Student: The target is a ParA family protein from Eubacteriales, with this sequence: MNIRRNNIMKTICIAGLKGGIGKTTTTTTLAYLLQAEKEKRVLLIDADCQANATMTYDVEPSDDGIADIMSYALKGDTPDIKSHIITTDYGVDIVPSSPGLQVVNGRLQVEKEHSQIDVLKRALSEIENEYDYCIIDCGLQLDITVLNAICASNLVLSPHKIGGFEEQGSDVLDEILIQLSNTDIGENISLRRFVTLFRKNKTMCNFLLATQEKYDSTLMPSYVRESVQVIKNSMMSGPLPYNFKNCIAVKDYRQLLDDVLEVMA

The starting minibinder is: MTEEEFLEEAKERFREYAEKAREKLKDDPEELERLERMVDEALSAKTFEQAEDFILKYPDPDHPHMFVLFFIMLVMLDKFRKRQ

Here is the predicted structure of the unmutated complex.
């Protein structure tokens, strides 16, 4: 595939407002599968101050990443994203995160002199010919960095654990996109959800059907089953499909990736 | 579009979202009271400067519905700045 002609880097934001729903696993797994199995050039942006995606790709957390990029909004300057990209041993390039991002987000919420929601979008436009896909791992708390990730994306992909409490958070994501659709920033941003941590039993199947009825066309047909290998992988370096190529969750993520690529085609 | 027209659009969006949020917060009177205070203050603004002061007062990411109202103002400010 050649992206220099009319192909611009496509950006996926993995967003979820509740912990333990598989957000970081989704991000790190899809990034690796895109590179290793679909032969795409992939940039991963870790936009979560916990830096779990950064550590999964065996990179040390650093303020010399998303925190520094977002700090440009405080001055109204153009971010230099290229200087923050690290090549990993897994074939995916990464912009790392750190706890310092939380401090920058706090400052951004009280600073109003400069446009704050398109910083990452502007940064990514500088490298739109360098990668086929960008995947952004968002933090759990709705903040300026999460808004920037959403504004920079073509697809917001939200893991959804059925039978839980995250319906309120999912409805908030819908409203954010409604508000963005009234701007030139928000054109062509789609929201899709998929069920995670699925256990195949009668109760969960009934919840799945209810979830499908509620979300209709915004729910992906794929779901990702619960897998013990995901827990084991959290104690290891490397994304899930690198360490456990054929576990149940990776098989489900392959199907999810195919559906994601179809939505984005 | 004038500053007044942008401000009235922002207020309309505040009202629309407040209706949705009230329904979702019917059983949470503490959050409903917080929502109503925030909406009342936003709707009382006569200028974008007053609306900016509102934004500085209510940057509360721990309350998702309040953050949506904050975000509405950020979007409208960005839109207004780009038209200038």
């Amino acid at each position: 595939m050649n992206i220099r002609r009319n192909n611009i880097m496509k950006t996926i934001c993995i967003a979820g407002l509740k912990g333990g729903i598989g957000k970081t696993t989704t991000t790190t797994t899809l990034a690796y599968l895109l590179q290793a199995e679909k032969e795409k050039r992939v940039l991963l942006i870790d936009a979560d101050c916990q830096a779990n995606a950064t550590m999964t790709y065996d990179v040390e957390p650093s303020d010399d990443g998303i925190a520094d990029i977002m700090s440009y909004a405080l001055k109204g300057d153009t971010p230099d994203i290229k200087s923050h990209i690290i090549t990993t041993d897994y074939g995916v390039d990464i912009v790392p995160s750190s706890p310092g991002l939380q401090v920058v987000n706090g400052r951004l919420q009280v600073e109003k002199e400069h446009s704050q929601i398109d910083v990452l979008k502007r940064a990514l436009s500088e490298i739109e010919n360098e990668y086929d896909y960008c995947i952004i791992d968002c933090g759990l708390q709705l903040d300026i960095t999460v808004l920037n990730a959403i504004c920079a994306s073509n697809l917001v992909l939200s893991p959804h654990k059925i039978g839980g409490f995250e319906e309120q958070g999912s409805d908030v994501l819908d409203e954010i996109l409604i508000q963005l659709s009234n701007t030139d920033i928000g054109e062509n941003i789609s929201l899709r959800r998929f069920v995670t941590l699925f256990r195949k039993n009668k109760t969960m199947c009934n919840f799945l059907l209810a979830t499908q009825e509620k979300y209709d066309s915004t729910l992906m047909p794929s779901y990702v089953r619960e897998s013990v290998q995901v827990i084991k992988n959290s104690m290891m370096s490397g994304p899930l499909p690198y360490n456990f190529k054929n576990c149940i969750a990776v098989k489900d993520y392959r199907q999810l990736l195919d559906d994601v690529l179809e939505v984005m085609a | 579009m004038t500053e007044e027209e942008f401000l009235e659009e922002a207020k309309e969006r505040f009202r629309e979202y407040a209706e949705k949020a009230r329904e979702k917060l019917k059983d949470d009177p503490e959050e409903l009271e917080r929502l109503e205070r925030m909406v009342d203050e936003a709707l009382s603004a006569k200028t974008f400067e007053q609306a900016e002061d509102f934004i500085l007062k209510y940057p509360d990411p721990d309350h998702p519905h309040m953050f949506v109202l904050f975000f509405i103002m950020l979007v409208m400010l960005d839109k207004f700045r780009k038209r200038q």

All structures and binding outcomes here are computed predictions, and none comes from an experiment.

What does H65T do to the binder?

Tutor: His65, on helix 4, hydrogen-bonds to the target's Gln168. Threonine brings a large predicted loss, and the variant has no reliable binding pose. The shorter, branched side chain may be unable to reach that glutamine.

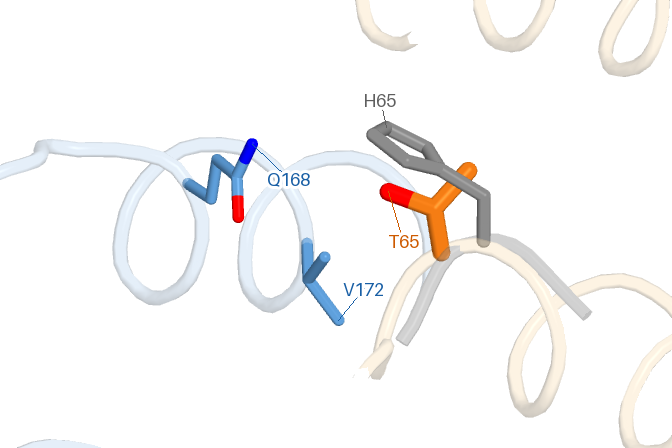
H65T beside Gln168 and Val172, with the old side chain gray, the new one orange and target residues blue. Here and below, any dashes link polar atoms that lie close in one sampled model; the text counts only contacts that most of the models share.

Student: And L74I?

Tutor: Leu74 only grazes the target's Gln116 and Ile144. The substitution is predicted to be neutral. Isoleucine brushes target Lys112 and Ile117 instead, apparently trading one marginal fit for another.

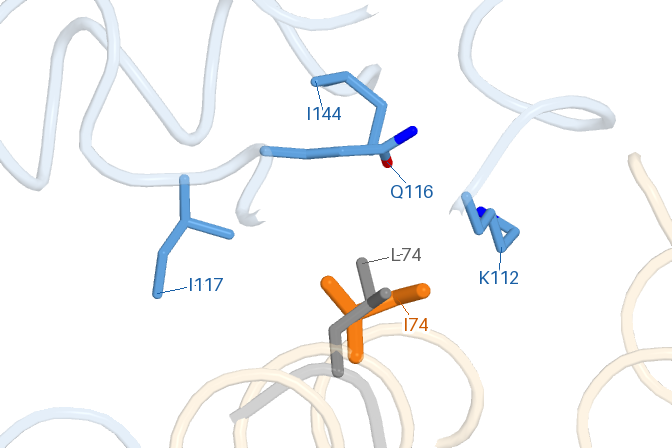
L74I with target Lys112, Gln116, Ile117 and Ile144.

Student: Binder Val68 rests against target Glu175. What about V68K?

Tutor: It is predicted to bind far worse, and its placement becomes uncertain. Lysine near glutamate sounds attractive, but this spot probably needs compact nonpolar packing and cannot accommodate a long, charged side chain.

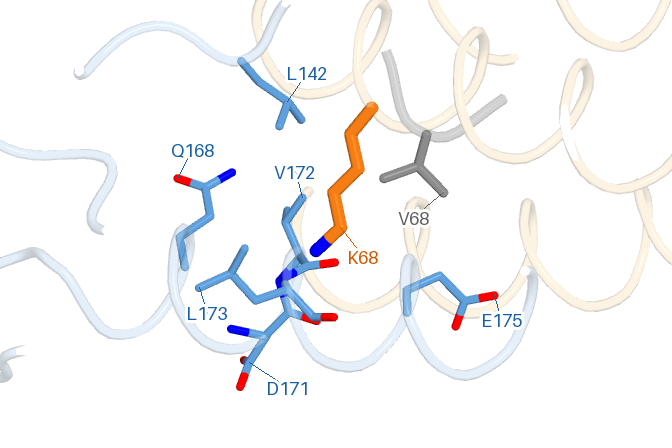
V68K laid onto the parent's pose, with target Leu142, Gln168, Asp171, Val172, Leu173 and Glu175.

Student: How does V75F fare?

Tutor: Val75 makes only faint contact with target Ile117, Gln179, Leu180 and Thr183. Predicted affinity stays about level. Phenylalanine packs against Ile117, Leu180 and Thr183, and binder Asp78 and Arg81 gain contacts. However, binder Asp62 loses its hydrogen bond to target Gln141, and binder Phe70 leaves target Ile144, so the changes may cancel.

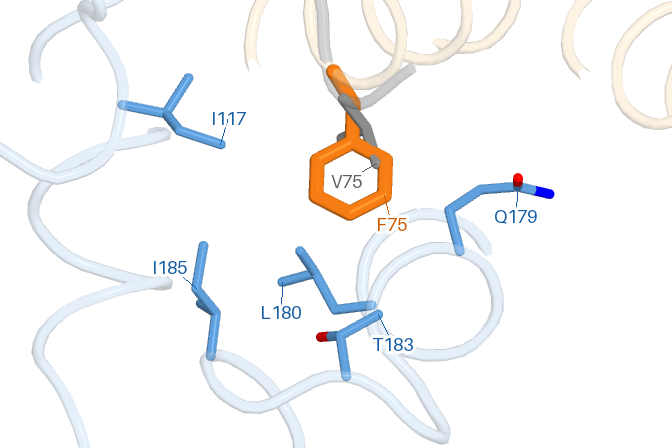
V75F with target Ile117, Gln179, Leu180, Thr183 and Ile185.

Student: What happens with I72L?

Tutor: Ile72 lies against the target's Gln179. Leucine is predicted to be deleterious, and no dependable pose emerges. The two residues are the same size, so the position of the branch probably matters here.

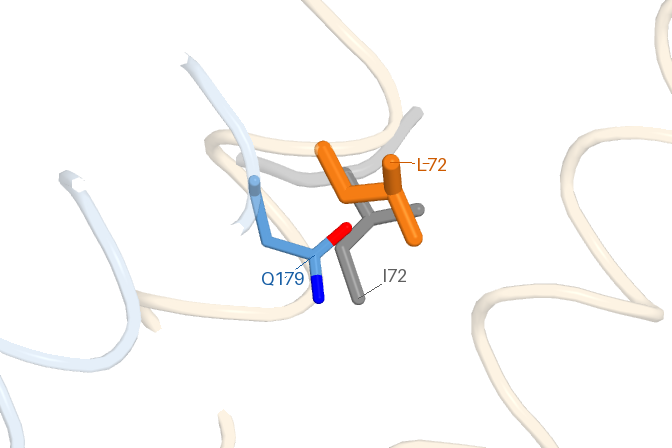
I72L with target Gln179.

Student: The next round is F70H. What does that ring touch?

Tutor: Phe70 sits against target Ile144. Histidine is predicted to be tolerated, although it keeps no consistent contact with the target. That suggests this piece of packing contributes little.

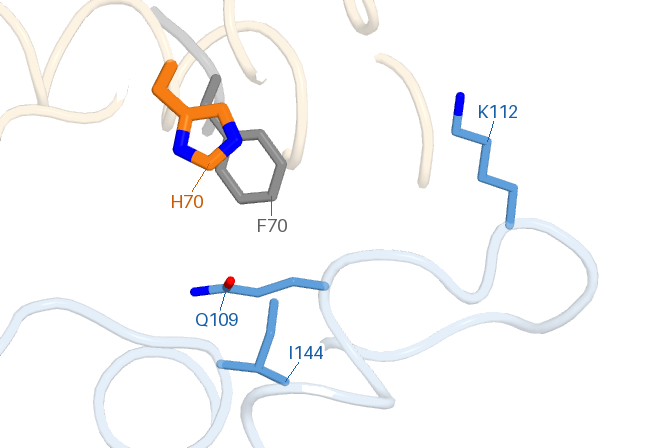
F70H with target Gln109, Lys112 and Ile144.

Student: What about H65S, replacing the histidine that bonds to target Gln168?

Tutor: Predicted affinity decreases, though less than with threonine, and the pose is again unreliable. Both small hydroxyl side chains fall short, which points to a need for histidine's reach or ring shape.

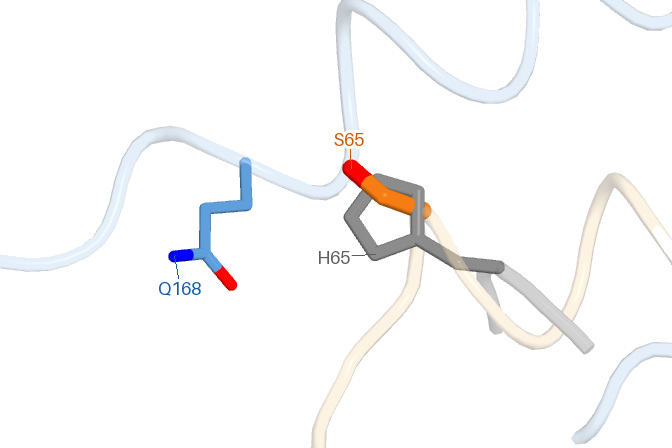
H65S with target Gln168.

Student: Binder Lys82 forms a salt bridge with target Asp118. What does K82N do?

Tutor: It is predicted to bind about as well as the parent. Asparagine merely skims target Ser115, and binder Phe70 loses its packing with target Ile144. A salt bridge near a helix end may be too exposed to water to add much.

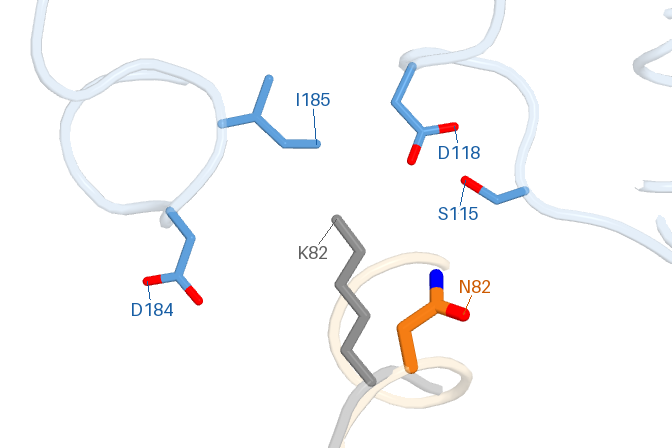
K82N with target Ser115, Asp118, Asp184 and Ile185.

Student: And K79H?

Tutor: Lys79 just reaches target Asn182. There is no clear predicted gain or loss. Histidine packs against target Thr183, while contacts elsewhere both form and break, perhaps balancing out. The starting design is still the parent.

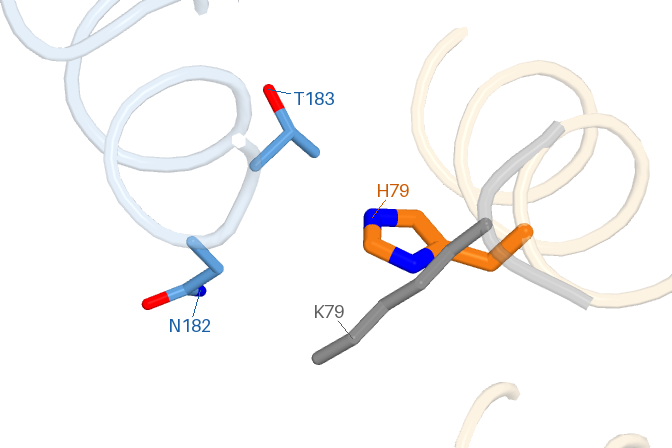
K79H with target Asn182 and Thr183.

Student: How about V75I, at the valine loosely facing target Ile117, Gln179, Leu180 and Thr183?

Tutor: This is a predicted gain, and the variant becomes the parent. Isoleucine packs against Gln179 and Leu180. Binder Glu52 and Leu77 also engage target Lys112, while binder Leu56, Asp62 and Phe70 lose contacts. One extra carbon plausibly fills a gap while keeping valine's branching, a fit the bulkier phenylalanine may not match.

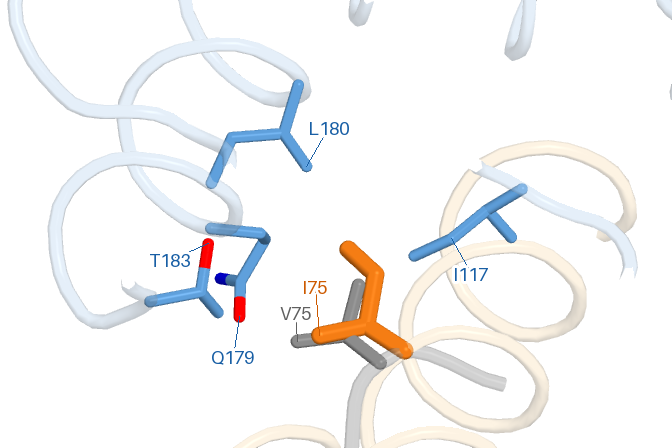
V75I with target Ile117, Gln179, Leu180 and Thr183.

Student: With V75I carried forward, what does M73R do?

Tutor: Met73 lightly touches target Lys112. Arginine is predicted to be severely damaging, leaving no trustworthy pose. It may repel that lysine or disturb the binder's own packing, but the contacts cannot settle which.

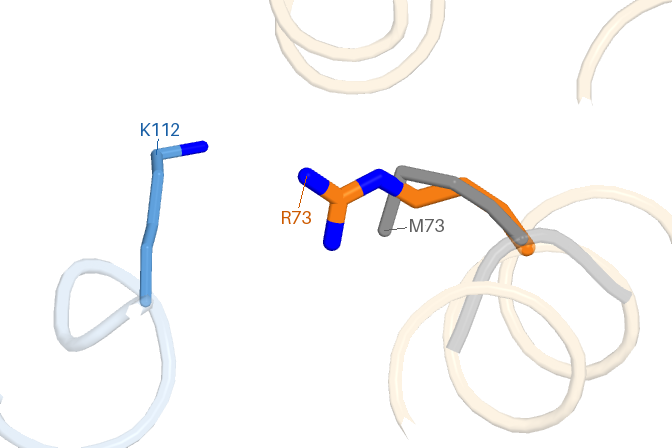
M73R with target Lys112.

Student: What about F71Y?

Tutor: In this parent, Phe71 nestles against target Leu147 and Ile176. Predicted affinity is essentially unchanged. Tyrosine keeps those contacts, adds packing with target Leu142 and Asp143, and hydrogen-bonds to the Asp143 backbone. The new bond may only repay the cost of taking the hydroxyl out of water.

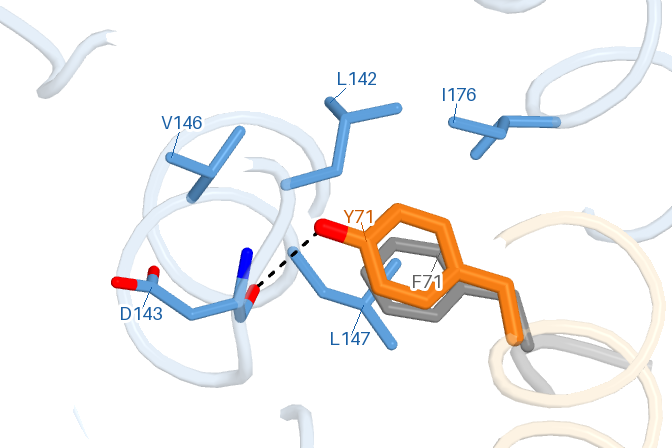
F71Y with target Leu142, Asp143, Val146, Leu147 and Ile176.

Student: And F67M?

Tutor: Phe67 leans on target Leu142. Methionine gives a large predicted gain and joins V75I in the parent. It still packs against Leu142. Elsewhere, binder Asp53 forms a salt bridge with target Lys112, and binder Arg13 and Phe70 meet target Asn182 and Ile144, respectively, while binder Ile75 and Leu77 give up some packing. A flexible chain may let the whole binder seat better than the rigid ring does, though the local contact alone does not explain so large a change.

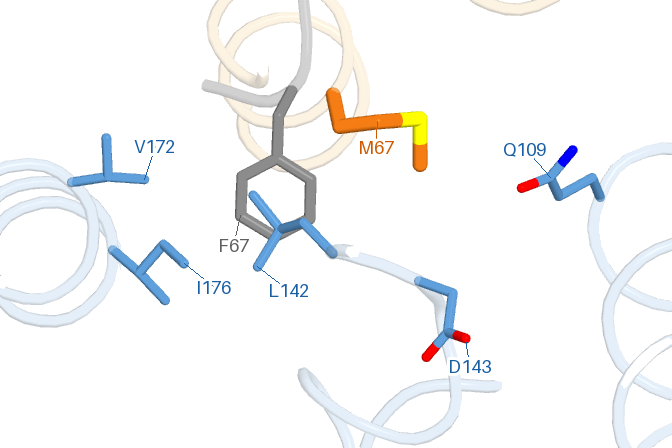
F67M with target Gln109, Leu142, Asp143, Val172 and Ile176.

Student: What comes of P59L?

Tutor: Pro59, in a binder loop, has no persistent target contact in this parent. The variant is predicted to bind better, so P59L is kept too. Leucine packs against target Gln109, and binder Leu56 regains target Val110, although binder Glu52, Phe70 and Leu74 lose packing. Longer reach probably helps, and removing proline may also relax the loop.

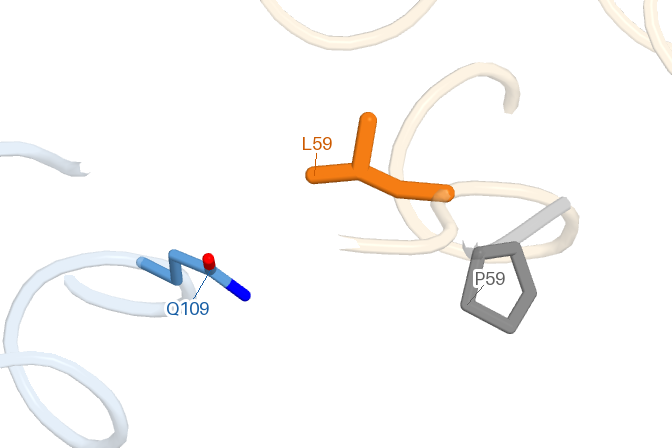
P59L with target Gln109.

Student: How does E52L compare with that parent?

Tutor: Glu52, on helix 3, only brushes target Glu111, Lys112 and Gln116. The substitution is predicted to be neutral. Leucine scarcely reaches Lys112, and binder Phe70 returns to target Ile144. The position seems too peripheral for a nonpolar side chain to bury much surface.

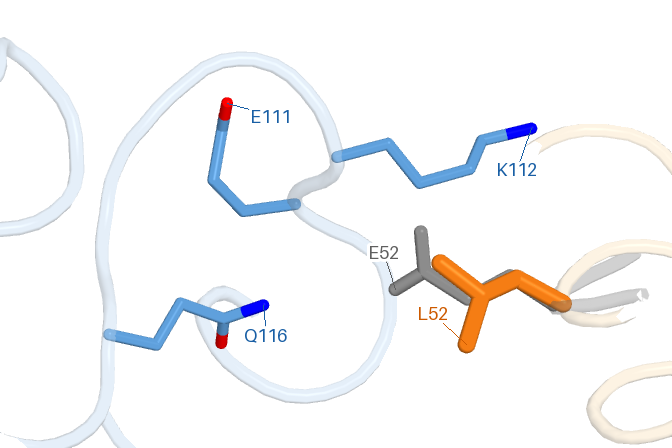
E52L with target Glu111, Lys112 and Gln116.

Student: And R13Y?

Tutor: Arg13, on helix 1, rests on target Asn182. Predicted affinity holds steady, so the parent stays. Tyrosine packs against target Gln179 as well as Asn182, and binder Lys79 meets target Thr183, but extra contact along this polar edge seems to add little.

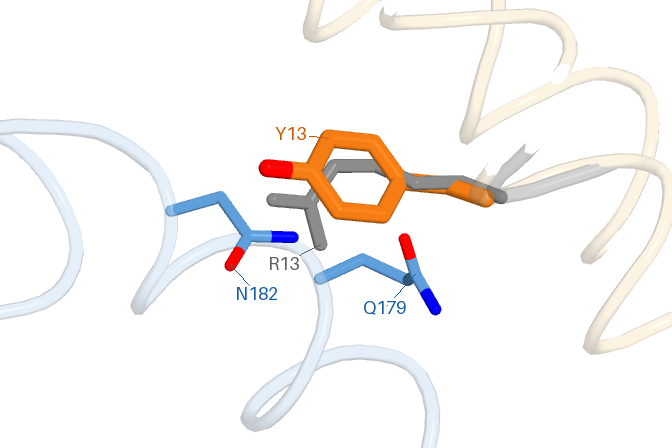
R13Y with target Gln179 and Asn182.

Student: Which design is best overall?

Tutor: The one carrying P59L/F67M/V75I, which is predicted to bind far better than the start and has a confidently modelled interface. Its sequence is: MTEEEFLEEAKERFREYAEKAREKLKDDPEELERLERMVDEALSAKTFEQAEDFILKYLDPDHPHMMVLFFIMLIMLDKFRKRQ

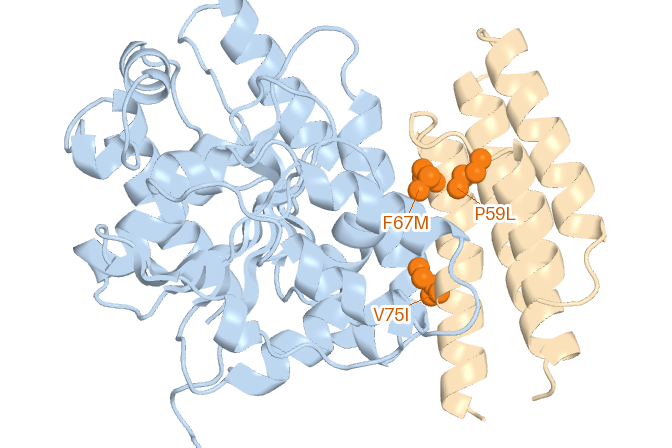
The final complex, with the target pale blue, the binder pale orange and the P59L/F67M/V75I side chains as orange spheres.

Student: So what does this target want from a binder?

Tutor: The predictions favor a closely fitted nonpolar face on helix 4. That means flexible Met67 against target Leu142, an aromatic ring at binder position 71 against target Leu147 and Ile176, and Ile75 against target Gln179 and Leu180. They also favor keeping the branched Val68 and Ile72, which lie on target Glu175 and Gln179, and placing leucine at binder position 59 beside target Gln109. Histidine is preferred at binder position 65, although its bond to target Gln168 is not evident in the final model.

Polar contacts surround this face, including salt bridges from binder Lys20, Asp53 and Lys82 to target Glu175, Lys112 and Asp118, respectively. Of these binder residues, only Lys82 is varied, and it appears dispensable.

The predictions argue against small hydroxyl residues at binder position 65, lysine at 68, leucine at 72 and arginine at 73. Extra contacts alone, as with Tyr13, Tyr71 or Phe75 in the binder, bring no predicted gain. The shape of each side chain appears to matter more than how much it touches.